The target is a winged helix-turn-helix domain-containing protein from Betaproteobacteria.

Target sequence: MQTIYTDTSNAAQRARLLDRLRTGPVSTFEARKNLEIMHPAGRIKELKDQGHKIEKLWVQEETETGVLHRIALYVLTGGEA

Starting antibody Fv, numbered sequentially along each chain: VH: QVQLQESGPGLVKPSETLSLTCAVSGYSISSGSGWGWIRQPPGKGLEWIGSISSSGLTVYNPSLKSRVTISVDTSKNQFSLKLSSVTAADTAVYYCAGPGDSGQSIDNWGQGTLVTVSS VL: QSVLTQPPSVSAAPGQKVTISCSGSSSNVGRFGVSWYQQLPGTAPKRLIYDNNKRASGIPDRFSGSKSGTSATLGITGLQTGDEADYYCGTLDSNVRYVFGGGTKLEIK

Folding the sequences together gives this model.
Amino acid sequence: MQTIYTDTSNAAQRARLLDRLRTGPVSTFEARKNLEIMHPAGRIKELKDQGHKIEKLWVQEETETGVLHRIALYVLTGGEA
Amino acid sequence: QVQLQESGPGLVKPSETLSLTCAVSGYSISSGSGWGWIRQPPGKGLEWIGSISSSGLTVYNPSLKSRVTISVDTSKNQFSLKLSSVTAADTAVYYCAGPGDSGQSIDNWGQGTLVTVSS
Amino acid sequence: QSVLTQPPSVSAAPGQKVTISCSGSSSNVGRFGVSWYQQLPGTAPKRLIYDNNKRASGIPDRFSGSKSGTSATLGITGLQTGDEADYYCGTLDSNVRYVFGGGTKLEIK
């Protein structure tokens, strides 16, 4: 199941997203479902403005309904080392 | 209508660096989502070596122990492979490849070039 | 790190049909679009199917693809001697690495 997040501020969302990116690529779908971030692209832009190096790839990913969708996948490149 | 053509030496000595170039025609390399290299040892299956995205993100097969470098030259519409410290186990047909509509498939394959590692 | 599993070989007579399976995991076949490639003897592979079930341009409709869970299937009907080849499945994994199946040799009796 998923963790329930009580702090809904953009700063808290950015912290969760960055921590997750350090463990591997994260898709928009995962960010919404697992991190409770409704607008991941906005949080990604803010993280990039803060100097984090994050790349976006487009992938075909199955959602919970089993349908393949074109989804953004984010990869932290400068922070992994 | 995308065409990919490998070029480079067909014979490489052990411990040296294998170096190949893929020329892309009929398509701007900067328009594609990713470009890659695949190899196939004689009589064996396909092995993905690595890919590079249009923004320069590289992803490599971990089994090649960081001996791989893939790069792009957008002004020449080419991308390249360097594989360092080769042994006989690196003898294979090498294919360059370009992505499809989804970026998750290998739409276009070069003809392949045999590289033999031998003294 | 997941290895896609294909049968090493399948055989059938001309005119018949065959299916080739590709078994993966939730981090690859169960998550991303699966593609199928045909490699005729002595030639480079070419793409047959992408996004699980879409035919590449110029591929006849006797080639089909499907996926259920973590298993994908290539179907070939109306088999012709020219279909004798090696067939590979491939997809992304969760680490943005591309993975292939081990390949299936199709023999036409």
């Amino acid at each position: 199941m998923q963790t329930i997040y009580t702090d809904t501020s953009n700063a808290a969302q950015r912290a969760r997203l960055l921590d997750r990116l350090r463990t591997g690529p994260v898709s928009t779908f995962e960010a919404r479902k697992n991190l409770e971030i409704m607008h991941p692209a906005g949080r990604i832009k803010e993280l990039k403005d803060q100097g984090h190096k994050i790349e976006k790839l487009w992938v075909q990913e199955e959602t919970e309904t089993g349908v393949l969708h074109r989804i953004a996948l984010y990869v932290l490149t400068g922070g992994e080392a | 209508q995308v065409q990919l053509q490998e070029s480079g030496p067909g014979l490489v000595k052990p411990s040296e660096t294998l170096s190949l170039t893929c020329a892309v025609s009929g398509y701007s390399i900067s328009s594609g989502s990713g470009w890659g290299w695949i190899r196939q040892p004689p009589g064996k299956g396909l092995e993905w070596i690595g890919s590079i995205s249009s923004s320069g993100l590289t992803v490599y097969n971990p089994s090649l122990k960081s001996r791989v470098t893939i790069s792009v030259d957008t002004s020449k519409n080419q991308f390249s492979l360097k594989l360092s410290s080769v042994t006989a186990a690196d003898t294979a047909v090498y294919y360059c490849a370009g992505p499809g509509d989804s970026g998750q498939s290998i739409d276009n394959w070069g003809q392949g070039t045999l590289v033999t590692v031998s003294s | 790190q997941s290895v896609l599993t294909q049968p090493p070989s399948v055989s059938a007579a001309p005119g018949q049909k065959v299916t080739i399976s590709c078994s993966g995991s939730s981090s690859n076949v169960g998550r991303f679009g699966v593609s199928w490639y045909q490699q005729l003897p002595g030639t480079a592979p070419k793409r047959l199917i992408y996004d699980n079930n879409k035919r590449a341009s110029g591929i006849p409709d006797r080639f089909s693809g499907s996926k259920s869970g973590t298993s994908a299937t290539l179907g070939i009907t109306g088999l012709q001697t020219g279909d004798e080849a090696d067939y590979y499945c491939g997809t992304l994994d969760s680490n943005v690495r591309y993975v292939f199946g081990g390949g299936t040799k199709l023999e036409i009796k």

All structures and outcomes here are computed predictions, not measurements, and real binding may differ.

The first variant combines VL Arg31Asp and VL Asn52Met. In CDR-L1, VL Arg31 forms salt bridges with target Glu30 and Glu61 and a backbone hydrogen bond with Glu62, while VL Asn52 in CDR-L2 only grazes target Glu62 and Leu68. In the computational screen, the pair is predicted to weaken binding greatly. No reliable pose emerges, but an aspartate facing two glutamates would plausibly turn attraction into repulsion. The starting design remains the parent, the best design so far.

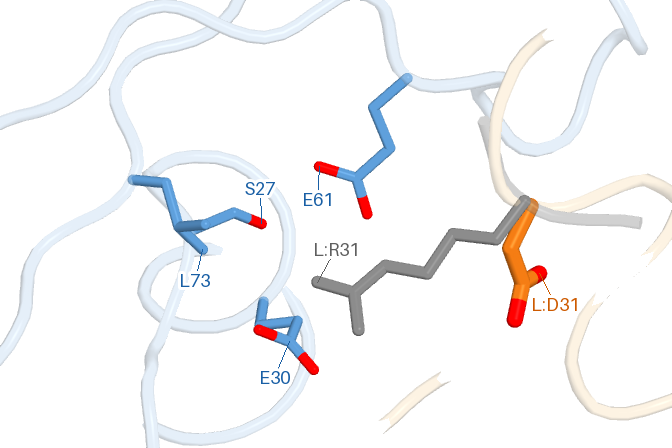
VL Arg31Asp overlaid on the parent's pose, with the old side chain gray, the new one orange, and target Ser27, Glu30, Glu61 and Leu73 blue. The close-ups each come from a single predicted structure, whose polar contacts are dashed; the text counts only contacts that most of the models share.

VH Ser102Tyr changes a CDR-H3 residue that rests against target Gln60, and VL Arg31His replaces the salt-bridging arginine. Taken together, they appear to strongly disfavor binding in the model. The antibody cannot be placed with confidence. Histidine is shorter than arginine and mostly uncharged, so it probably cannot hold both glutamates, though the bulky tyrosine may also contribute.

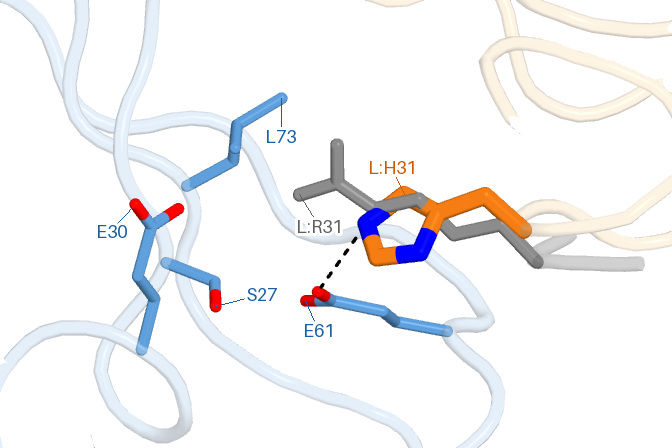
VL Arg31His beside target Glu30 and Glu61.

Next come VH Leu57Arg in CDR-H2 and VL Val96Leu in CDR-L3. The original leucine lies against target Leu57 and Val75, and the valine against target Pro25 and Leu57. The predicted verdict is a severely impaired binder. VH Arg57 gains a salt bridge to target Glu55 but leaves Val75, VL Leu96 trades target Leu57 for Leu73, and VL Leu92 loses target Val59. The new charge pair seems not to make up for the disturbed hydrophobic packing.

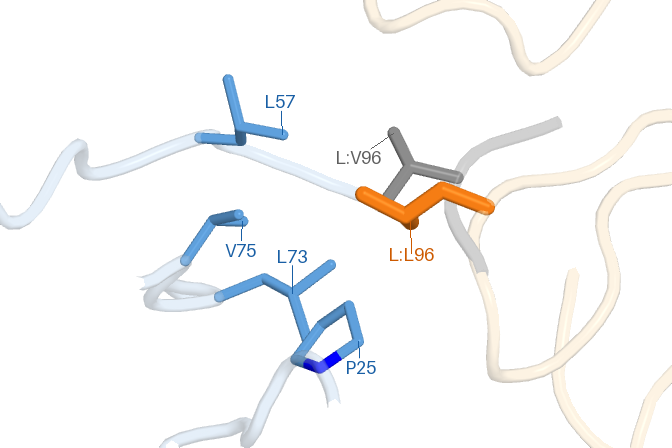
VL Val96Leu among target Pro25, Leu57, Leu73 and Val75.

VL Asp51Trp is paired with VL Ser94Asp. VL Asp51 in CDR-L2 hydrogen-bonds to target Gln60 and sits against Gln60 and Leu68, whereas VL Ser94 in CDR-L3 just brushes target Pro25. Following these mutations, the modelled complex shows greatly impaired binding. There is no dependable pose to inspect, but tryptophan may be too large for the aspartate's place.

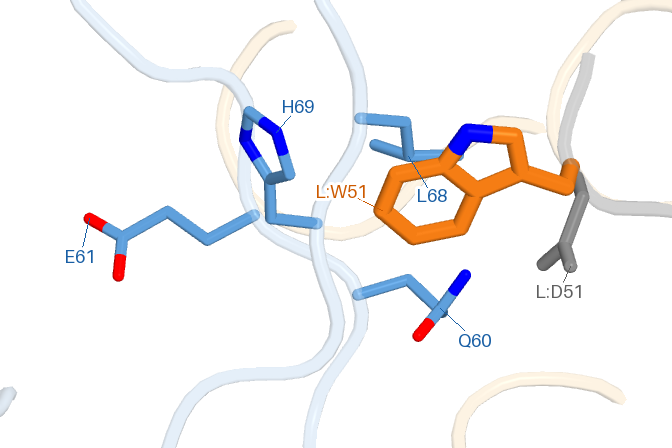
VL Asp51Trp overlaid on the parent's pose, near target Gln60 and Leu68.

VH Ser102Thr and VH Gln104Asn both fall in CDR-H3. The serine touches target Gln60, and the glutamine contacts target Val59 and Gln60 while hydrogen-bonding to the Gln60 backbone. This variant is expected to bind more strongly than the parent. VH Thr102 now spans target Trp58, Val59 and Gln60, and VH Asn104 keeps the glutamine's contacts with a shorter side chain. Threonine's extra methyl group may improve the fit along this target strand, although neither mutation is tested alone. Both are carried forward in the new parent.

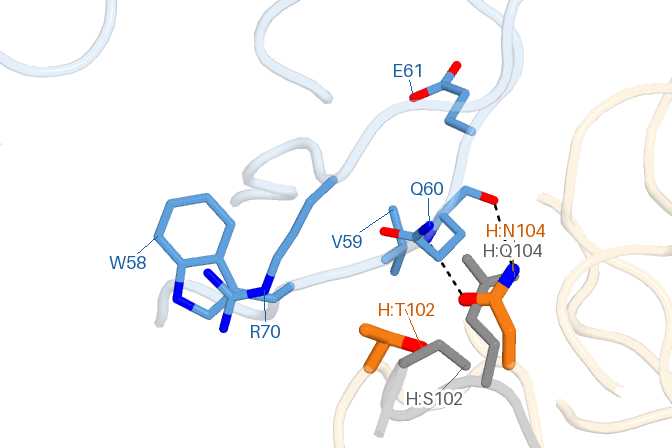
VH Ser102Thr and VH Gln104Asn along target Trp58, Val59 and Gln60.

The next variant carries VH Leu57Phe, VL Asn95Tyr and VL Arg97His. In the parent, VH Leu57 meets target Glu55, Leu57 and Val75. In CDR-L3, VL Asn95 skims target Pro25 and VL Arg97 makes no lasting contact. With these mutations, the antibody is predicted to bind more tightly. VH Phe57 keeps the leucine's partners and adds target Thr77, while VL Tyr95 only grazes target Thr23 and Pro25 and VL His97 has no stable partner. The ring's broader coverage of a largely nonpolar patch is a plausible cause, but the three effects cannot be separated. All three mutations join the parent.

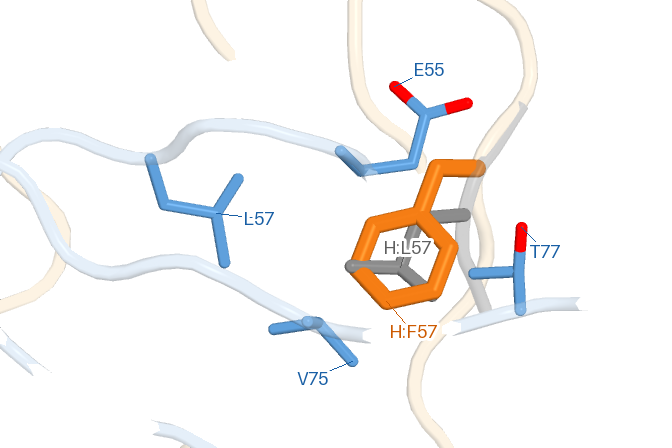
VH Leu57Phe with target Glu55, Leu57, Val75 and Thr77.

VL Phe32Ser replaces a CDR-L1 ring lying on target Val59 and Glu61, and VL Asp51Asn neutralizes the aspartate bonded to target Gln60. The screen predicts much weaker binding. VL Ser32 hardly reaches the target, VL Asn51 keeps its packing without the hydrogen bond, and VH Thr102 loses target Trp58, Val59 and Gln60. These VL changes may therefore loosen the hold of both chains on the strand.

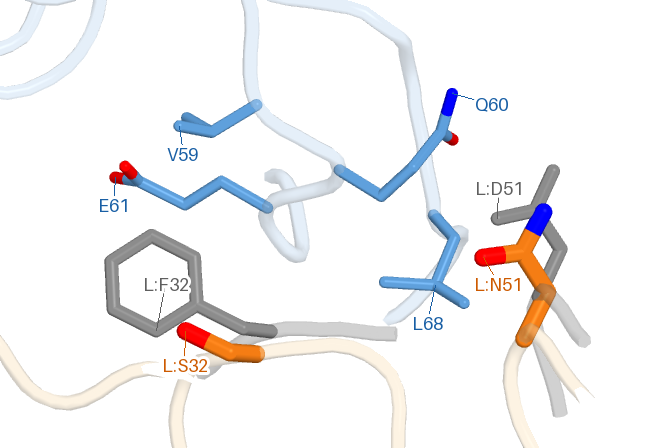
VL Asp51Asn and VL Phe32Ser near target Val59, Gln60, Glu61 and Leu68.

VH Asn104His and VL Asp51Tyr alter two hydrogen-bond partners of target Gln60, the first of which binds its backbone. Together, they appear to disfavor predicted binding heavily. The pose shifts: VL Tyr51 reaches the backbone of target Glu62, and VL Lys54 forms a salt bridge with that residue. However, VH His104 retains only target Val59, VH Thr102 loses target Trp58 and Val59, and VH Gly103 loses its backbone bond to target Trp58. The new VL contacts seem to come at the expense of CDR-H3.

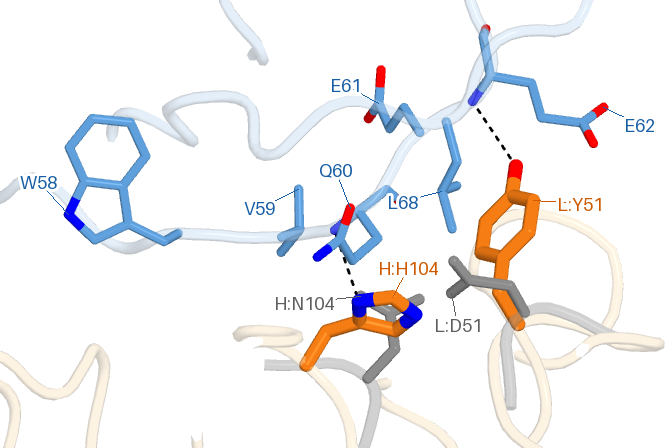
VL Asp51Tyr and VH Asn104His near target Val59, Gln60 and Glu62, with the parent overlaid on the new pose.

VH Phe57Tyr adds a hydroxyl to the ring covering target Glu55, Leu57, Val75 and Thr77, and VL Arg31Lys changes the cation between target Glu30 and Glu61. The computed verdict is an impaired binder. The tyrosine keeps the same partners, but the lysine bridges only to target Glu30. VL Asp51 also loses its hydrogen bond, while VH Asp101 gains packing against target Arg70. Lysine's single amine probably spans two carboxylates less well than arginine's broad guanidinium group.

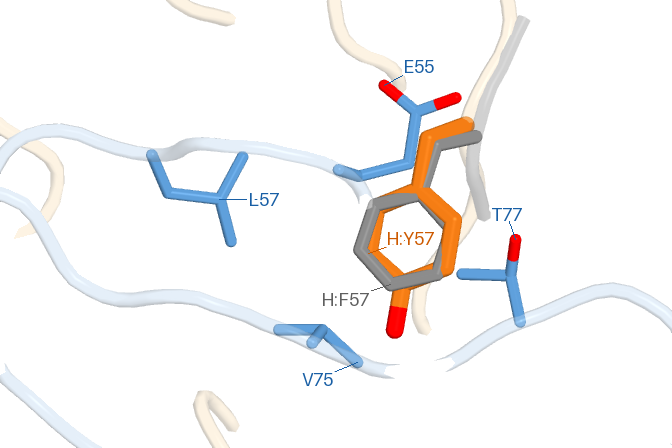
VH Phe57Tyr with target Glu55, Leu57, Val75 and Thr77.

VH Phe57Asp and VL Phe32Trp replace two rings, the first on the patch around target Leu57 and Val75, the second on target Val59 and Glu61. After these mutations, the complex shows far poorer computed binding. VH Asp57 touches only target Glu55, a like charge. VL Trp32 adds target Leu73, but neighboring VL Arg31 loses its salt bridge to target Glu30. Lost nonpolar coverage and crowding in CDR-L1 could both matter.

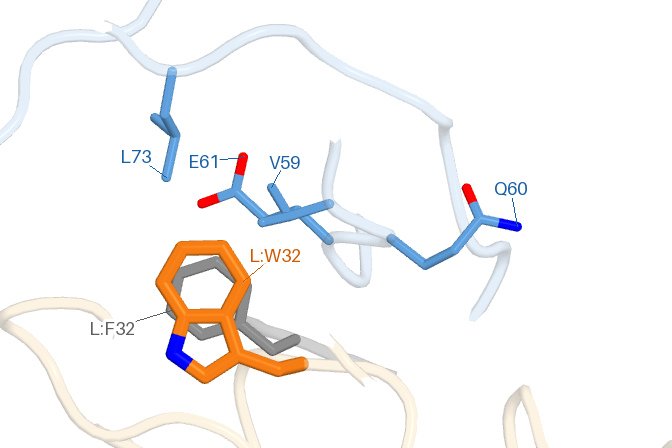
VL Phe32Trp beside target Val59, Glu61 and Leu73.

VH Asp101Ile, VL Arg31Ser and VL Phe32Leu come together. VH Asp101 in CDR-H3 forms a salt bridge with target Arg70, VL Arg31 pairs with target Glu30 and Glu61, and VL Phe32 covers target Val59 and Glu61. The variant is expected to bind far more weakly than the parent. The prediction settles on no clear pose, perhaps because charge pairs are removed from two loops at once.

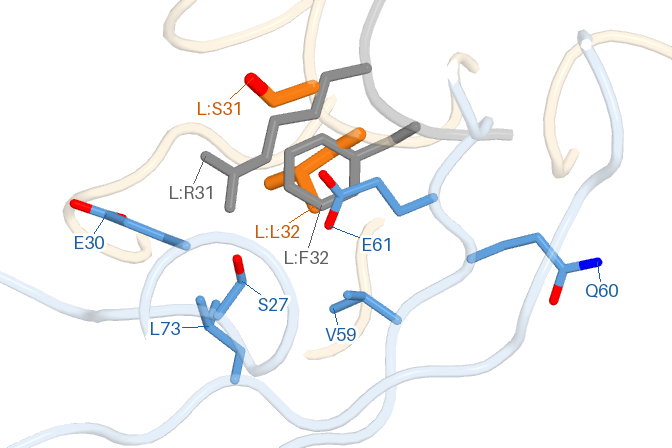
VL Arg31Ser and VL Phe32Leu near target Glu30, Val59 and Glu61.

VL Gly30Tyr changes a CDR-L1 residue at the fringe of target Glu62, and VL Asp51Glu lengthens the acid beside target Gln60 and Leu68. With both in place, the antibody is predicted to bind less tightly. The tyrosine stays peripheral, and the glutamate packs without the hydrogen bond. VH Thr102 loses target Val59 and Gln60, and VH Gly103 loses its backbone bond. Keeping the charge at VL position 51 may not be enough if the added length unsettles CDR-H3.

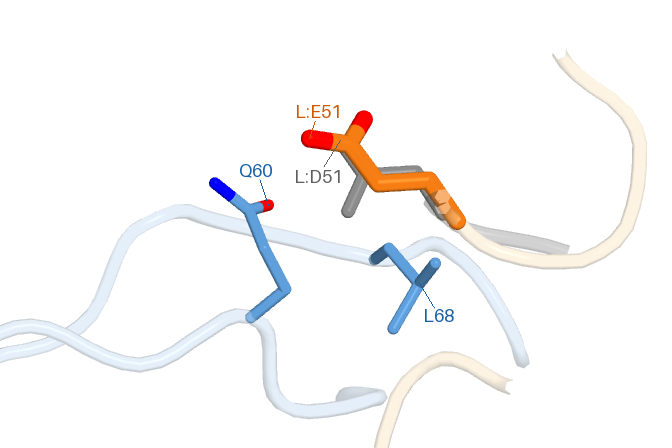
VL Asp51Glu with target Gln60 and Leu68.

Another variant brings VH Gly103Arg, VL Arg31Pro and VL Asp51Leu. The glycine bonds to the backbone of target Trp58, the arginine engages target Glu30, Glu61 and Glu62, and the aspartate meets target Gln60 and Leu68. In the screen, the trio is predicted to weaken binding sharply. VH Arg103 keeps its bond and adds target Leu57, and VL Leu51 retains only packing. VL Pro31, with neither a charge nor a backbone NH, loses the salt bridges and backbone bond. VL Gly33 also loses its bond to target Gln60, and VL Leu92 leaves target Val59, suggesting wider disruption along the strand.

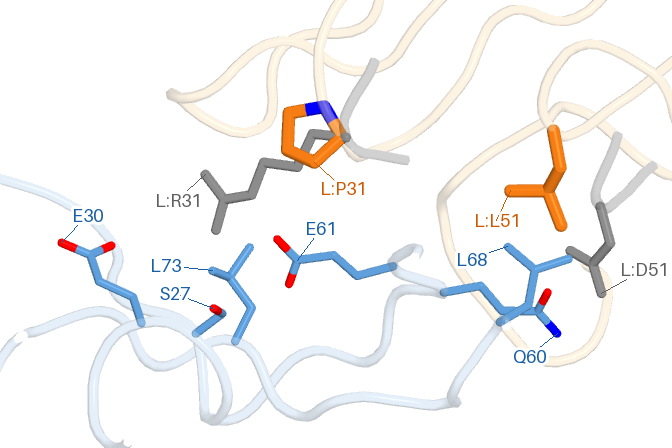
VL Arg31Pro and VL Asp51Leu near target Glu30, Gln60, Glu61 and Leu68.

VH Asn104Tyr and, in CDR-L3, VL Leu92Phe replace residues that both touch target Val59, with the asparagine also bonding to the Gln60 backbone. As a pair, they appear to strongly disfavor binding in the model. No trustworthy pose results. Two aromatic rings may be more than the space around that valine can hold.

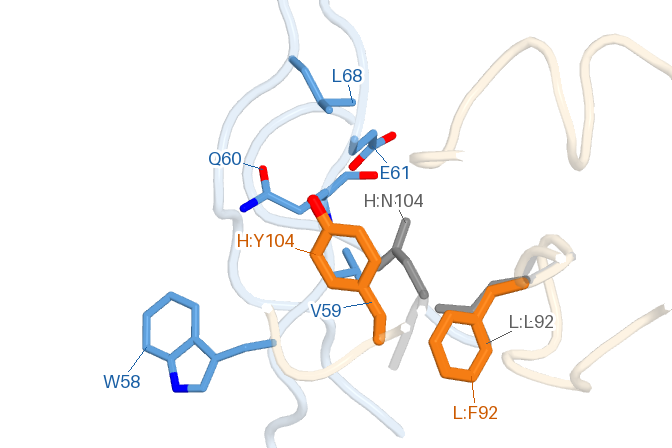
VH Asn104Tyr and VL Leu92Phe overlaid on the parent's pose, near target Trp58, Val59 and Gln60.

VL Arg31Lys returns, now with VL Phe32Leu. Both original residues lie on target Glu61, with the arginine also reaching Glu30 and the ring Val59. The predicted verdict is a greatly impaired binder. VL Lys31 keeps the backbone bond but forms neither salt bridge, and VL Leu32 loses target Val59. Charge and hydrophobicity are conserved, so side-chain shape probably matters here too.

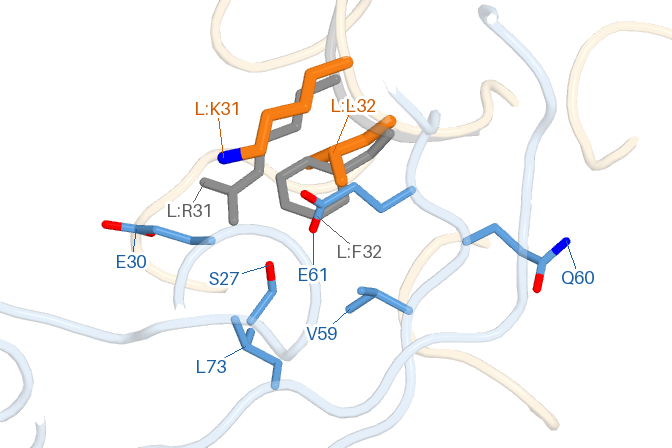
VL Arg31Lys and VL Phe32Leu near target Glu30, Val59 and Glu61.

VH Pro99Ile changes a CDR-H3 residue with no persistent target contact, and VL Val96Ala shortens one that rests on target Pro25, Leu57 and Leu73. Following these mutations, the modelled complex shows improved binding. VH Ile99 still has no stable partner, VL Ala96 only brushes target Leu57 and Leu73, and VL Asp51 loses its hydrogen bond to target Gln60. The contacts do not explain the gain, though replacing proline might let CDR-H3 settle differently. Both mutations pass into the parent.

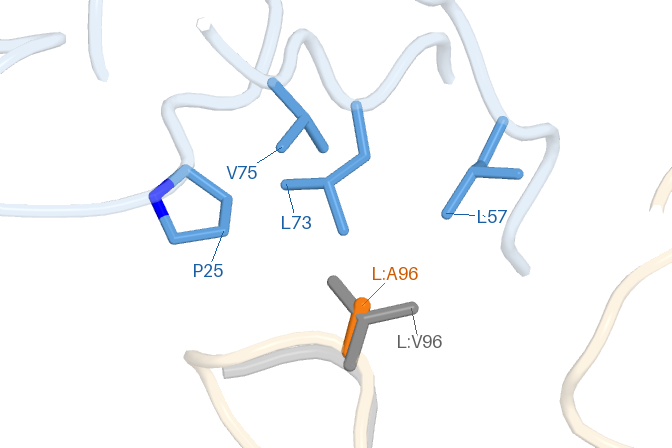
VL Val96Ala among target Pro25, Leu57, Leu73 and Val75.

VL Gly33Gln is combined with VL Asp51Val and VL Asn52Arg. In this parent, the glycine bonds to the backbone of target Gln60, the aspartate lies against target Gln60 and Leu68, and the asparagine hydrogen-bonds to target Glu62. The variant is expected to bind much more weakly than the parent. VL Gln33 contacts target Gln60, Glu62 and Leu68, VL Arg52 forms a salt bridge with target Glu62, and VL Val51 keeps only target Leu68. Despite some added packing elsewhere, CDR-H3 loses its salt bridge to target Arg70 and its packing and backbone bond with Trp58, which likely outweighs the gains.

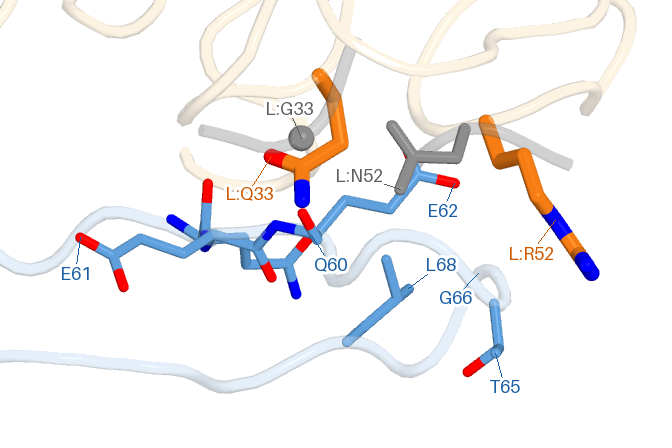
VL Gly33Gln and VL Asn52Arg near target Gln60, Glu62 and Leu68.

The best design overall carries VH Leu57Phe, Pro99Ile, Ser102Thr and Gln104Asn with VL Asn95Tyr, Val96Ala and Arg97His. It is predicted to bind far better than the starting antibody, with a confidently modelled interface.

Final design: VH: QVQLQESGPGLVKPSETLSLTCAVSGYSISSGSGWGWIRQPPGKGLEWIGSISSSGFTVYNPSLKSRVTISVDTSKNQFSLKLSSVTAADTAVYYCAGIGDTGNSIDNWGQGTLVTVSS VL: QSVLTQPPSVSAAPGQKVTISCSGSSSNVGRFGVSWYQQLPGTAPKRLIYDNNKRASGIPDRFSGSKSGTSATLGITGLQTGDEADYYCGTLDSYAHYVFGGGTKLEIK

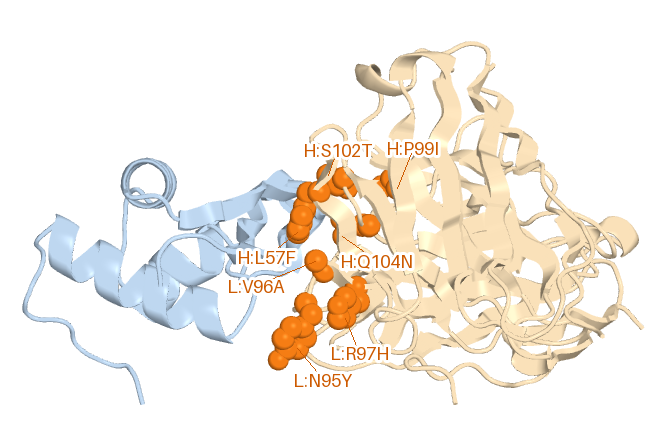
The whole final complex, with the target pale blue, the binder pale orange and the side chains that differ from the start as orange spheres.

The predictions favor a binder that holds the target stretch from Trp58 to Glu62 with both chains. VH Gly103, VL Gly33 and VL Arg31 pair with it backbone to backbone, and VH Asn104 also bonds to its backbone. Compact side chains suit this close approach, namely threonine at VH 102, asparagine at VH 104 and aspartate at VL 51. Every variant replacing that aspartate fares worse, although its hydrogen bond appears dispensable. VL Phe32 and VL Leu92 supply nonpolar cover for target Val59.

Around this core, the predictions favor arginine at VL 31 for target Glu30 and Glu61, and phenylalanine at VH 57 for the patch at target Leu57, Val75 and Thr77. The best design also pairs VH Asp101 with target Arg70, VH Ser55 with target Glu55, and VL Asn52 and Lys67 with target Glu62.

They disfavor replacing VL Arg31 or Phe32, even conservatively, placing a charge at VH 57, adding bulky rings at VH 104 or VL 51, and gaining VL contacts at the cost of CDR-H3. Because every variant changes several residues, each of these preferences remains an inference.